An arginine on a strand of the target, a Tll0287-like domain-containing protein, placed a positive charge at the edge of a largely apolar surface. The starting design, a three-helix minibinder of 63 residues, was modelled against this site. Every structure and binding effect described here was predicted by computation, and none was measured.

Target sequence: MTRKRMAVAVLVLVLTPGLGRAEELPADLGKARAAIAGLGERLKSELMSAMASGGPVAAIGVCQTAAPALSKAAGDQGGLTVRRTALKVRNPGNAPDDFERRVLEDFAVKIMAGTPPGALEHSEMVTIDGVRTLRYMKPIIMADQPCSVCHGGALADDVKAKVSALYPDDQAIGFKPGELRGAFSVLQRLD

Starting binder: QLTPEERREMAAFYEMLARFDVHRRANGQTEITEELFDEFFDANGYDFEEMFWSVIYLAMEQQ

In silico complex, binder last:
Amino acid sequence: MTRKRMAVAVLVLVLTPGLGRAEELPADLGKARAAIAGLGERLKSELMSAMASGGPVAAIGVCQTAAPALSKAAGDQGGLTVRRTALKVRNPGNAPDDFERRVLEDFAVKIMAGTPPGALEHSEMVTIDGVRTLRYMKPIIMADQPCSVCHGGALADDVKAKVSALYPDDQAIGFKPGELRGAFSVLQRLD
Amino acid sequence: QLTPEERREMAAFYEMLARFDVHRRANGQTEITEELFDEFFDANGYDFEEMFWSVIYLAMEQQ
Repeated sequence: MTRKRMAVAVLVLVLTPGLGRAEELPADLGKARAAIAGLGERLKSELMSAMASGGPVAAIGVCQTAAPALSKAAGDQGGLTVRRTALKVRNPGNAPDDFERRVLEDFAVKIMAGTPPGALEHSEMVTIDGVRTLRYMKPIIMADQPCSVCHGGALADDVKAKVSALYPDDQAIGFKPGELRGAFSVLQRLD
Repeated sequence: QLTPEERREMAAFYEMLARFDVHRRANGQTEITEELFDEFFDANGYDFEEMFWSVIYLAMEQQ
């Protein structure tokens, strides 16, 4: 009568871990978040460098050219796309998709509940046409408008000209300070 | 096209950049860091990070 040796085989089958599954791919998420953070750090570095070398007019120039720079840098990062999206759009091309709408609505609820907007972001792995994709969203609020126009004699004439060109008479209906303006929506495909 | 409120937001940020430059020169600060921006904006009731990204967001609208 032969003794059965069942315990080892059963334990091995039970313990076959899903090594190739189920982890939220922390390395892929880490790389995507680092790439997104890197875009932000490059833009801020350009701002600070321009300020140091050319003063505030040069720094303003960086802000005015940042949109094409952001798009180019995202493309150079190998499949990053960066777009604007909002619940209330002026340009229909910025209308949210179903994913973006749900995230924007969640941001709006959290902001209304008192969550500091600077603490908010959303990242999620999704599958689009069989391709694993990281989606990342960062909310943008209307900044507070407590700055009364302060035109002391310390402002240089060239800065005053830049500021005056941007300061209109107020008759528009828009977002209120602290309200969710929209979000940056980032998509990175993962191979 | 930006609304007047959005234009005021951009103008406020640009004015803060100009005020920062005056402030840092008066204090002999030749190196410019994000921490110096954060400190200066905070002292004036603003969040540099929030304003910076809001202005970038609005600049993309003008494209």

The arginine, target Arg84, met binder Tyr57, Met60 and Glu61 of helix 3. Binder helix 2 lay against target Lys44, Met48 and Met51, while helix 1 reached target Cys63 and Tyr167. All replacements were in the binder, and each mutant was compared with the parent sequence, meaning the best design up to that point.

For p.Tyr14Phe with p.Tyr57Asp, predicted binding was weakened relative to the parent sequence. Binder Tyr57 had rested against target Arg84, Ile140 and Arg181 to Phe184, hydrogen bonding to the Thr85 backbone. Aspartate formed salt bridges with both arginines but lost that bond and the contact with Gly182 to Phe184, suggesting that charge could not substitute for the ring. Binder Phe14 exchanged target Cys63 and Leu166 for Val163; its contribution was not separable.

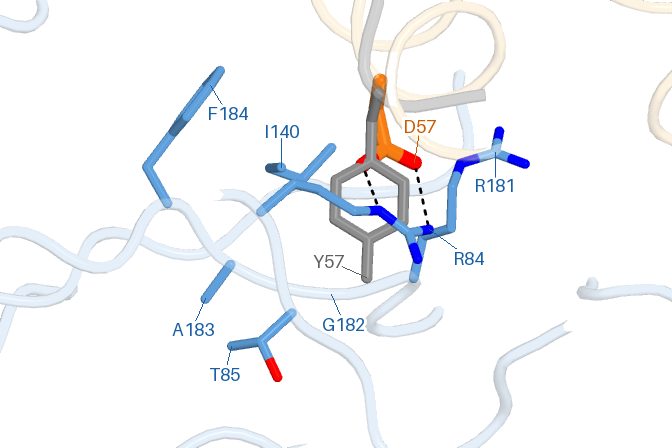
Replacement p.Tyr57Asp, with the old side chain gray, the new one orange and target residues, including Arg84, Thr85 and Arg181, blue. Dashes in these pictures mark polar contacts in a single prediction; some don't hold up in repeat predictions, and the text doesn't count them.

Following p.Tyr14Met and p.Ile56Trp, computed affinity decreased. Binder Met14 kept target Ile60 and reached Val163 in place of Cys63 and Leu166. Binder Ile56 had touched target Ala66, whereas tryptophan met Leu43, Cys63 and Ala67. The binder shifted, possibly to accommodate the larger ring, and its Glu61 lost the salt bridge to target Arg84.

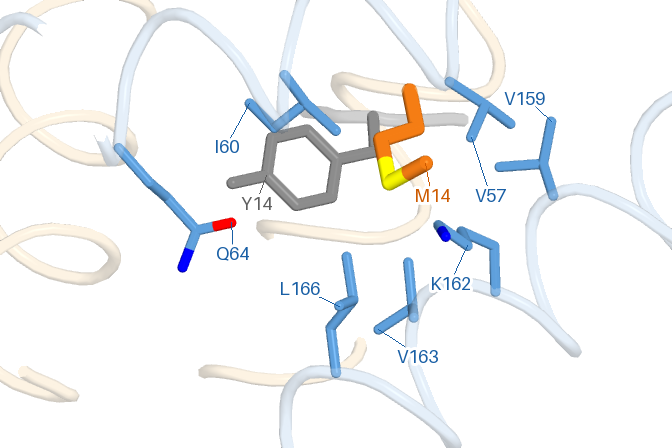
Replacement p.Tyr14Met near target Ile60, Val163 and Leu166.

For p.Pro4Glu with p.Glu15Asp, the predicted outcome was essentially no change in affinity. Binder Pro4 had touched target Asp170 and Ala172, and glutamate found no lasting partner. Binder Asp15, although shorter than its predecessor, still reached target Leu155. The proline contacts appeared dispensable, but the parent sequence was retained, as after every tie.

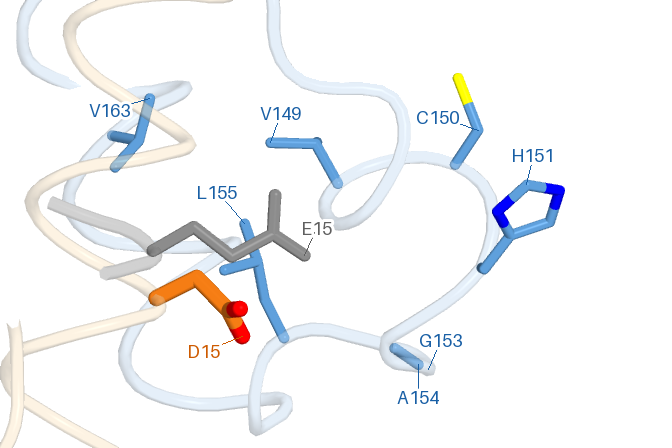
Replacement p.Glu15Asp near target Ala154 and Leu155.

Carrying p.Pro4Gln and p.Tyr57Glu, the binder was impaired in modelled binding. Its Gln4 made no stable contact, and Glu57 paired with target Arg84 while abandoning the rest of the tyrosine pocket. Since removal of the proline had been tolerated before, the missing tyrosine was the likelier cause.

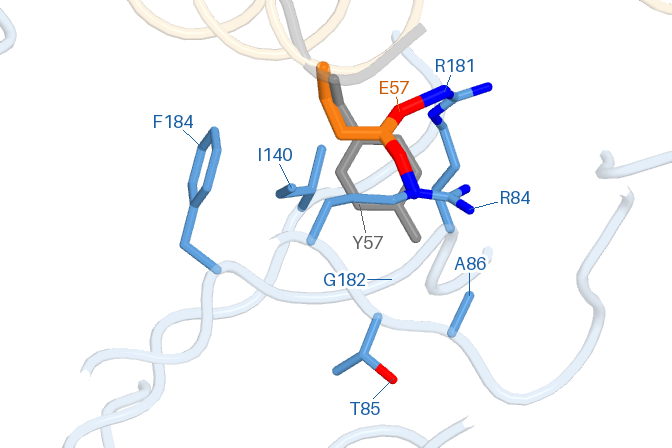
Replacement p.Tyr57Glu among target Arg84, Ile140, Arg181 and Phe184.

Binding after p.Glu6Asp and p.Tyr57Glu was predicted to be reduced. Binder Glu6 had bridged target Arg90 and Arg181, but the shorter aspartate held only Arg181. Binder Glu57 lay against target Arg84, this time without a salt bridge, and the binder moved on the surface. An acid again seemed a poor match for the pocket, despite the arginines bordering it.

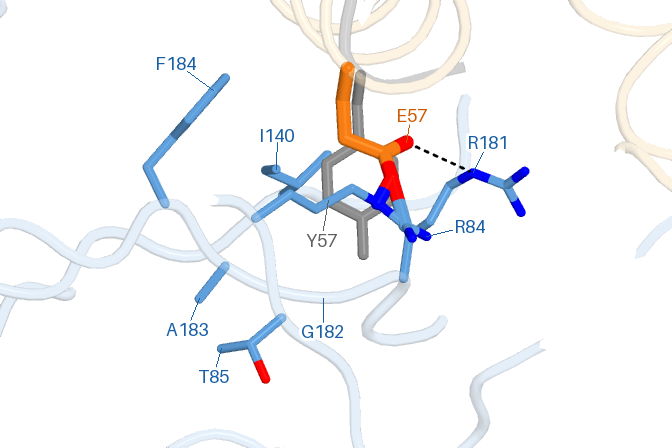
Replacement p.Tyr57Glu with target Arg84, Thr85 and Arg181 to Phe184.

The mutant with p.Arg8Glu and p.Asp21Pro was expected to bind on par with the parent sequence. Binder Arg8 had leaned on target Tyr167 and Asp170, whereas glutamate only grazed Tyr167. Binder Pro21 preserved the contacts with target Met51 and Pro56. Neither the charge reversal nor the proline, often disruptive within a helix, carried an evident cost.

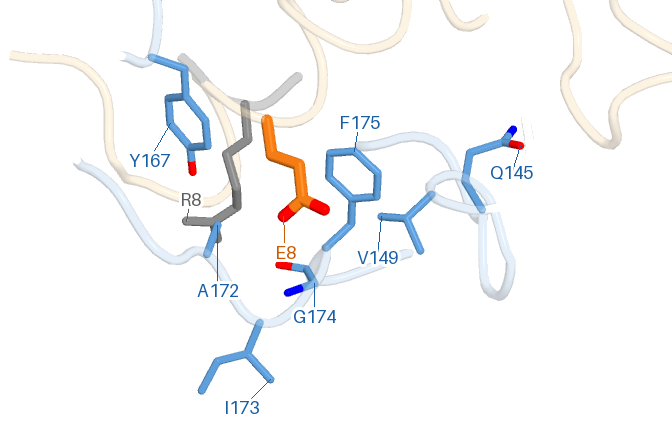
Replacement p.Arg8Glu near target Gln145, Tyr167 and Phe175.

For p.Arg8Gln with p.Phe37Leu, predicted binding was about unchanged. Binder position 8 turned from target Tyr167 and Asp170 to Phe175, and Leu37 kept target Met48 but no longer reached Met51. A smaller apolar side chain may have sufficed because other binder residues also covered that methionine.

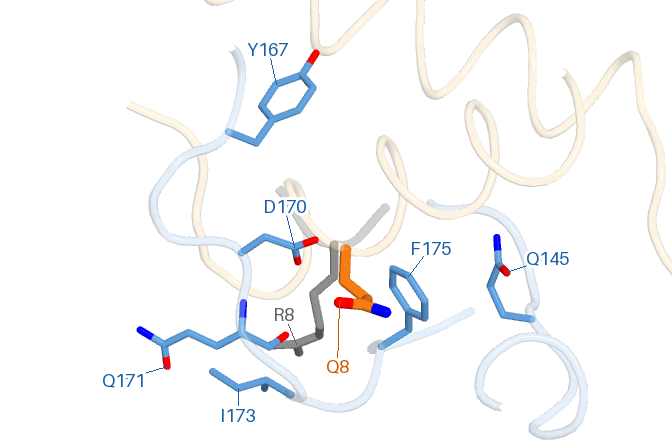
Replacement p.Arg8Gln near target Tyr167, Asp170 and Phe175.

Following p.Ala11Val and p.Ala12Met, computed affinity was roughly maintained. Binder Val11 added target Val163 to the existing Tyr167 contact, and Met12 reached target Gln145, where alanine had lacked a regular partner. The added contact brought no evident benefit, for reasons the structure left unclear.

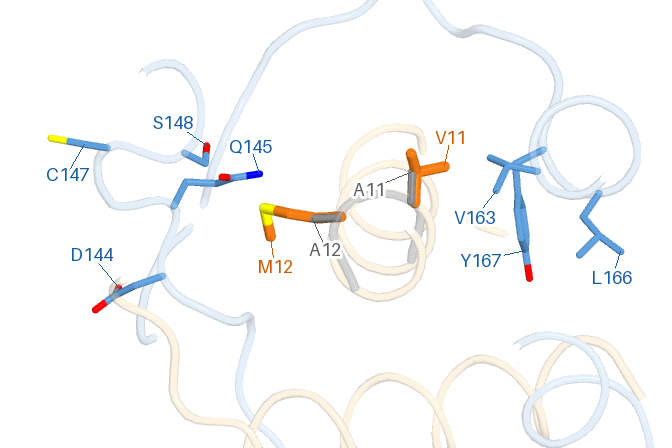
Replacements p.Ala11Val and p.Ala12Met near target Gln145, Val163 and Tyr167.

For p.Glu15Leu with p.Met60Gln, the prediction was little or no change in affinity. Binder position 15 let go of target Leu155. Binder Met60 had lain against target Ala67, Arg84 and Phe184; glutamine instead hydrogen bonded to Arg84 and Asn94 and, through its backbone, to Asn91. These polar bonds may have offset the lost packing and a loosening of binder Tyr57, which gave up its bond to target Thr85.

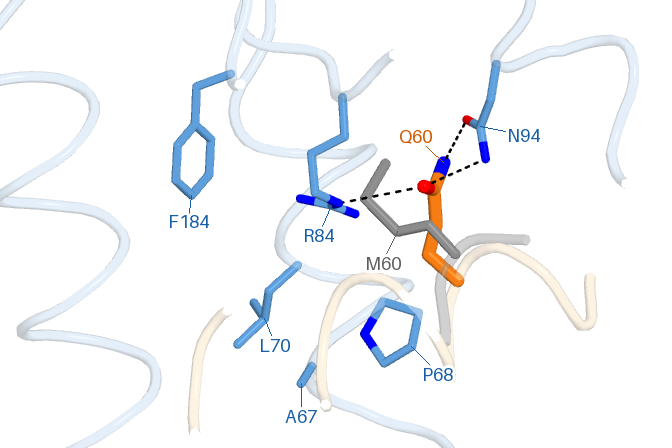
Replacement p.Met60Gln among target Ala67, Arg84, Asn94 and Phe184.

With p.Phe52Asp and p.Glu61Tyr, the binder was impaired in predicted binding. Its Phe52 had covered target Leu43, Lys44 and Leu47, a mostly aliphatic patch that aspartate did not engage. Binder Tyr61 still touched target Arg84 but could not reproduce the glutamate's salt bridges to Arg84 and Arg90. Either loss could have accounted for the decline.

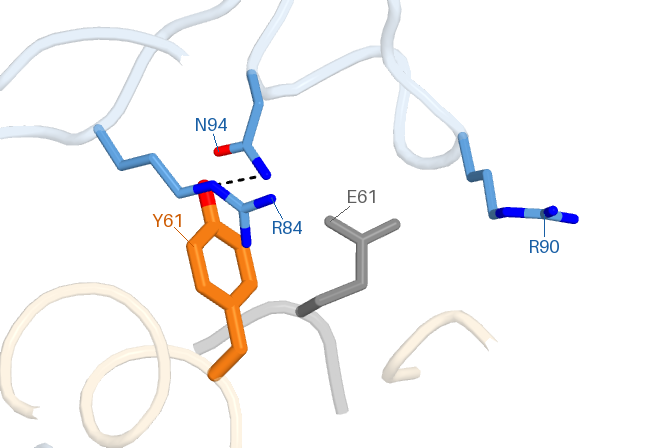
Replacement p.Glu61Tyr near target Arg84, Arg90 and Asn94.

Modelled binding after p.Glu34Ser and p.Glu49Asn was reduced. Both glutamates had formed salt bridges with target Lys44. Binder Ser34 hydrogen bonded to the lysine instead, and Asn49 disengaged. Relief of a close approach to the like-charged target Glu41, and a new bridge from binder Asp38 to the lysine, apparently did not compensate.

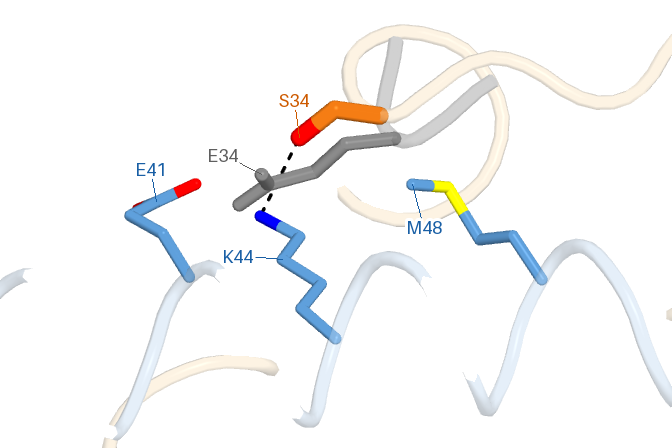
Replacement p.Glu34Ser near target Glu41, Lys44 and Met48.

The mutant with p.Ala11Glu and p.Tyr14Phe was expected to bind more strongly than the parent sequence, and took its place. Binder position 11 left target Tyr167 to lie along Lys160 and Val163. Binder Phe14 kept target Ile60 and Cys63 and exchanged Leu166 for Ala59 and Val159, apolar surroundings that plausibly suited a ring without a hydroxyl. Binder Leu2 also gained a backbone hydrogen bond with target Asp169. Neither replacement was tested alone, although the result suggested that p.Tyr57Asp had been the liability in the earlier mutant containing Phe14.

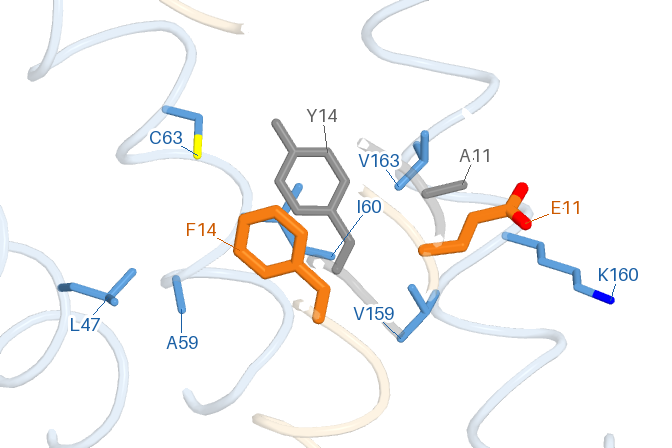
Replacements p.Tyr14Phe and p.Ala11Glu among target Ala59, Ile60, Cys63, Val159, Lys160 and Val163.

For p.Arg8His with p.Ile32Gln, predicted binding was about unchanged relative to the new parent sequence. Binder Arg8 now only brushed target Gln145, whereas histidine settled against Gln145 and Ser148 and bonded to the Pro146 backbone. Binder Gln32 gave up the isoleucine's contacts with target Met48 and Ala52 but hydrogen bonded to the Met51 backbone. Gains and losses may have cancelled, and neither replacement was kept.

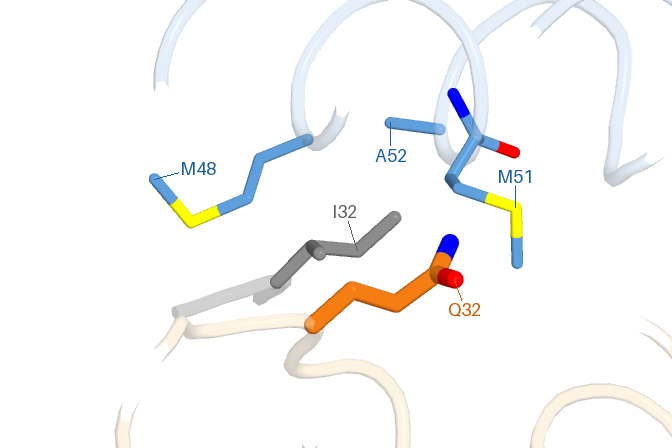
Replacement p.Ile32Gln beside target Met48, Met51 and Ala52.

Following p.Gln62Asn and p.Gln63His, computed affinity increased, and this mutant became the parent sequence. Binder Asn62 remained against target Tyr167 and added a hydrogen bond to Arg90. Binder His63 covered target Ala67 as well as Pro68, which the glutamine had already touched. Together they may have secured the C-terminus, although new contacts in helix 1, including binder Met10 with target Cys63, could also have contributed.

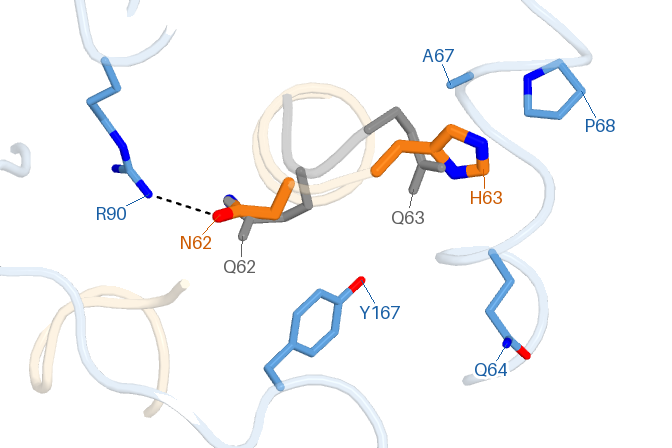
Replacements p.Gln63His and p.Gln62Asn near target Ala67, Pro68, Arg90 and Tyr167.

For p.Arg8Glu with p.Glu61Asp, the predicted outcome was a loss of affinity. Binder position 8 stayed in marginal contact with target Gln145. Binder Asp61 hydrogen bonded to target Asn91 and Asn94 but lacked the glutamate's salt bridge to Arg84. Because p.Arg8Glu had been tolerated in an earlier background, the shorter reach of the acid at position 61 was the more probable explanation.

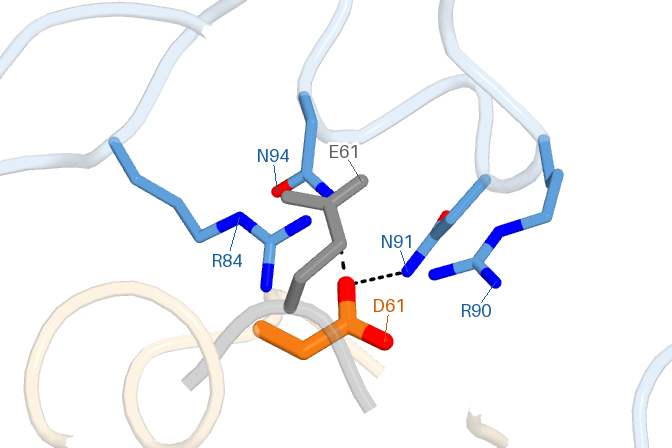
Replacement p.Glu61Asp near target Arg84, Asn91 and Asn94.

Carrying p.Tyr57Phe and p.Glu61Lys, the binder was severely impaired in modelled binding. Its Phe57 occupied the same pocket but, without a hydroxyl, lost the hydrogen bonds that the parent sequence made to the backbone of target Thr85 and Ala183. Binder Lys61 forfeited the bridge to target Arg84 and the bond to Asn94, and brought positive charge near the arginine. Backbone bonds from both new residues to target Arg84 did not rescue the mutant, and the damage could not be apportioned between the replacements.

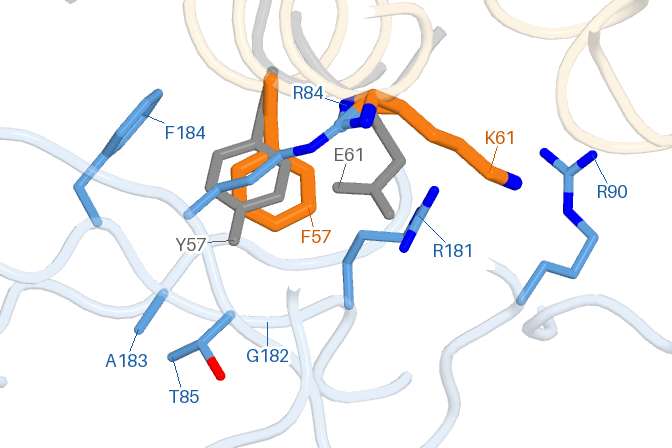
Replacements p.Tyr57Phe and p.Glu61Lys among target Arg84, Thr85, Arg90 and Ala183.

Binding after p.Glu9Met and p.Tyr57Asp was predicted to be greatly reduced. Binder Glu9 had formed a salt bridge with target Arg181 and rested on Met142 and Gln145, while methionine merely skimmed that loop. Binder Asp57 again paired with target Arg84 and Arg181 at the expense of the tyrosine's hydrogen bonds and much of its packing. Both replacements may have contributed, and the parent sequence stood.

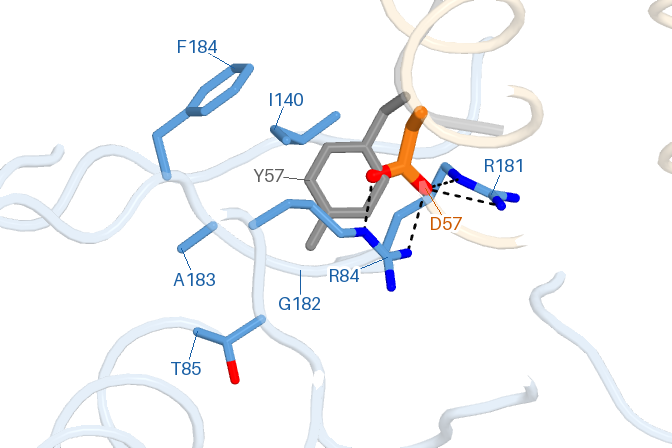
Replacement p.Tyr57Asp among target Arg84, Thr85, Ile140 and Arg181 to Phe184.

The best design overall carried p.Ala11Glu, p.Tyr14Phe, p.Gln62Asn and p.Gln63His. It was predicted to bind far better than the starting design, and its interface was modelled with confidence.

Final binder: QLTPEERREMEAFFEMLARFDVHRRANGQTEITEELFDEFFDANGYDFEEMFWSVIYLAMENH

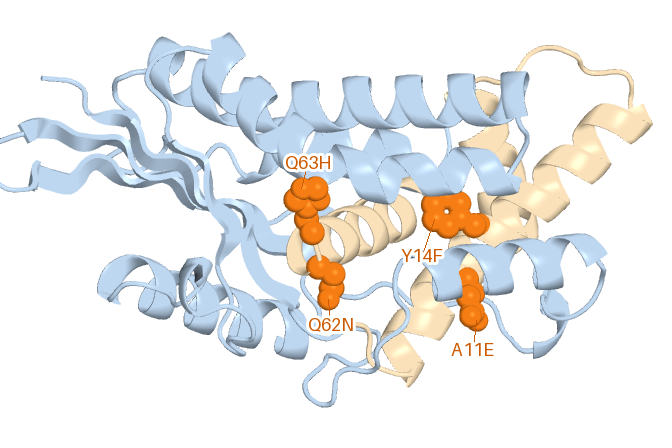
The final complex, with the target pale blue, the binder pale orange and side chains that differ from the start as orange spheres.

Taken together, the predictions favored a tyrosine at binder position 57, with its ring against target Arg84, Ile140 and Arg181 to Phe184 and its hydroxyl available to the strand backbone. They also favored glutamates facing the target's basic residues: position 61 for Arg84, 34 and 49 for Lys44, 6 for Arg90 and 9 for Arg181. Apolar coverage came from binder Phe52 on target Leu43 and Leu47, supported by binder Ile56 and the untested Leu17 and Trp53. The predicted gains came with binder Phe14 in the apolar patch around target Ile60, alongside binder Glu11, and with Asn62 and His63 at the C-terminus. Binder positions 4, 8, 12, 15, 21, 32, 37 and 60 each accepted at least one replacement.

Because replacements came in pairs, these preferences remained inferences. On that basis, the predictions argued against an acid at position 57 or 52, a bulky ring at 56, removal of both acids facing target Lys44, and any shortening, neutralization or charge reversal of binder Glu61.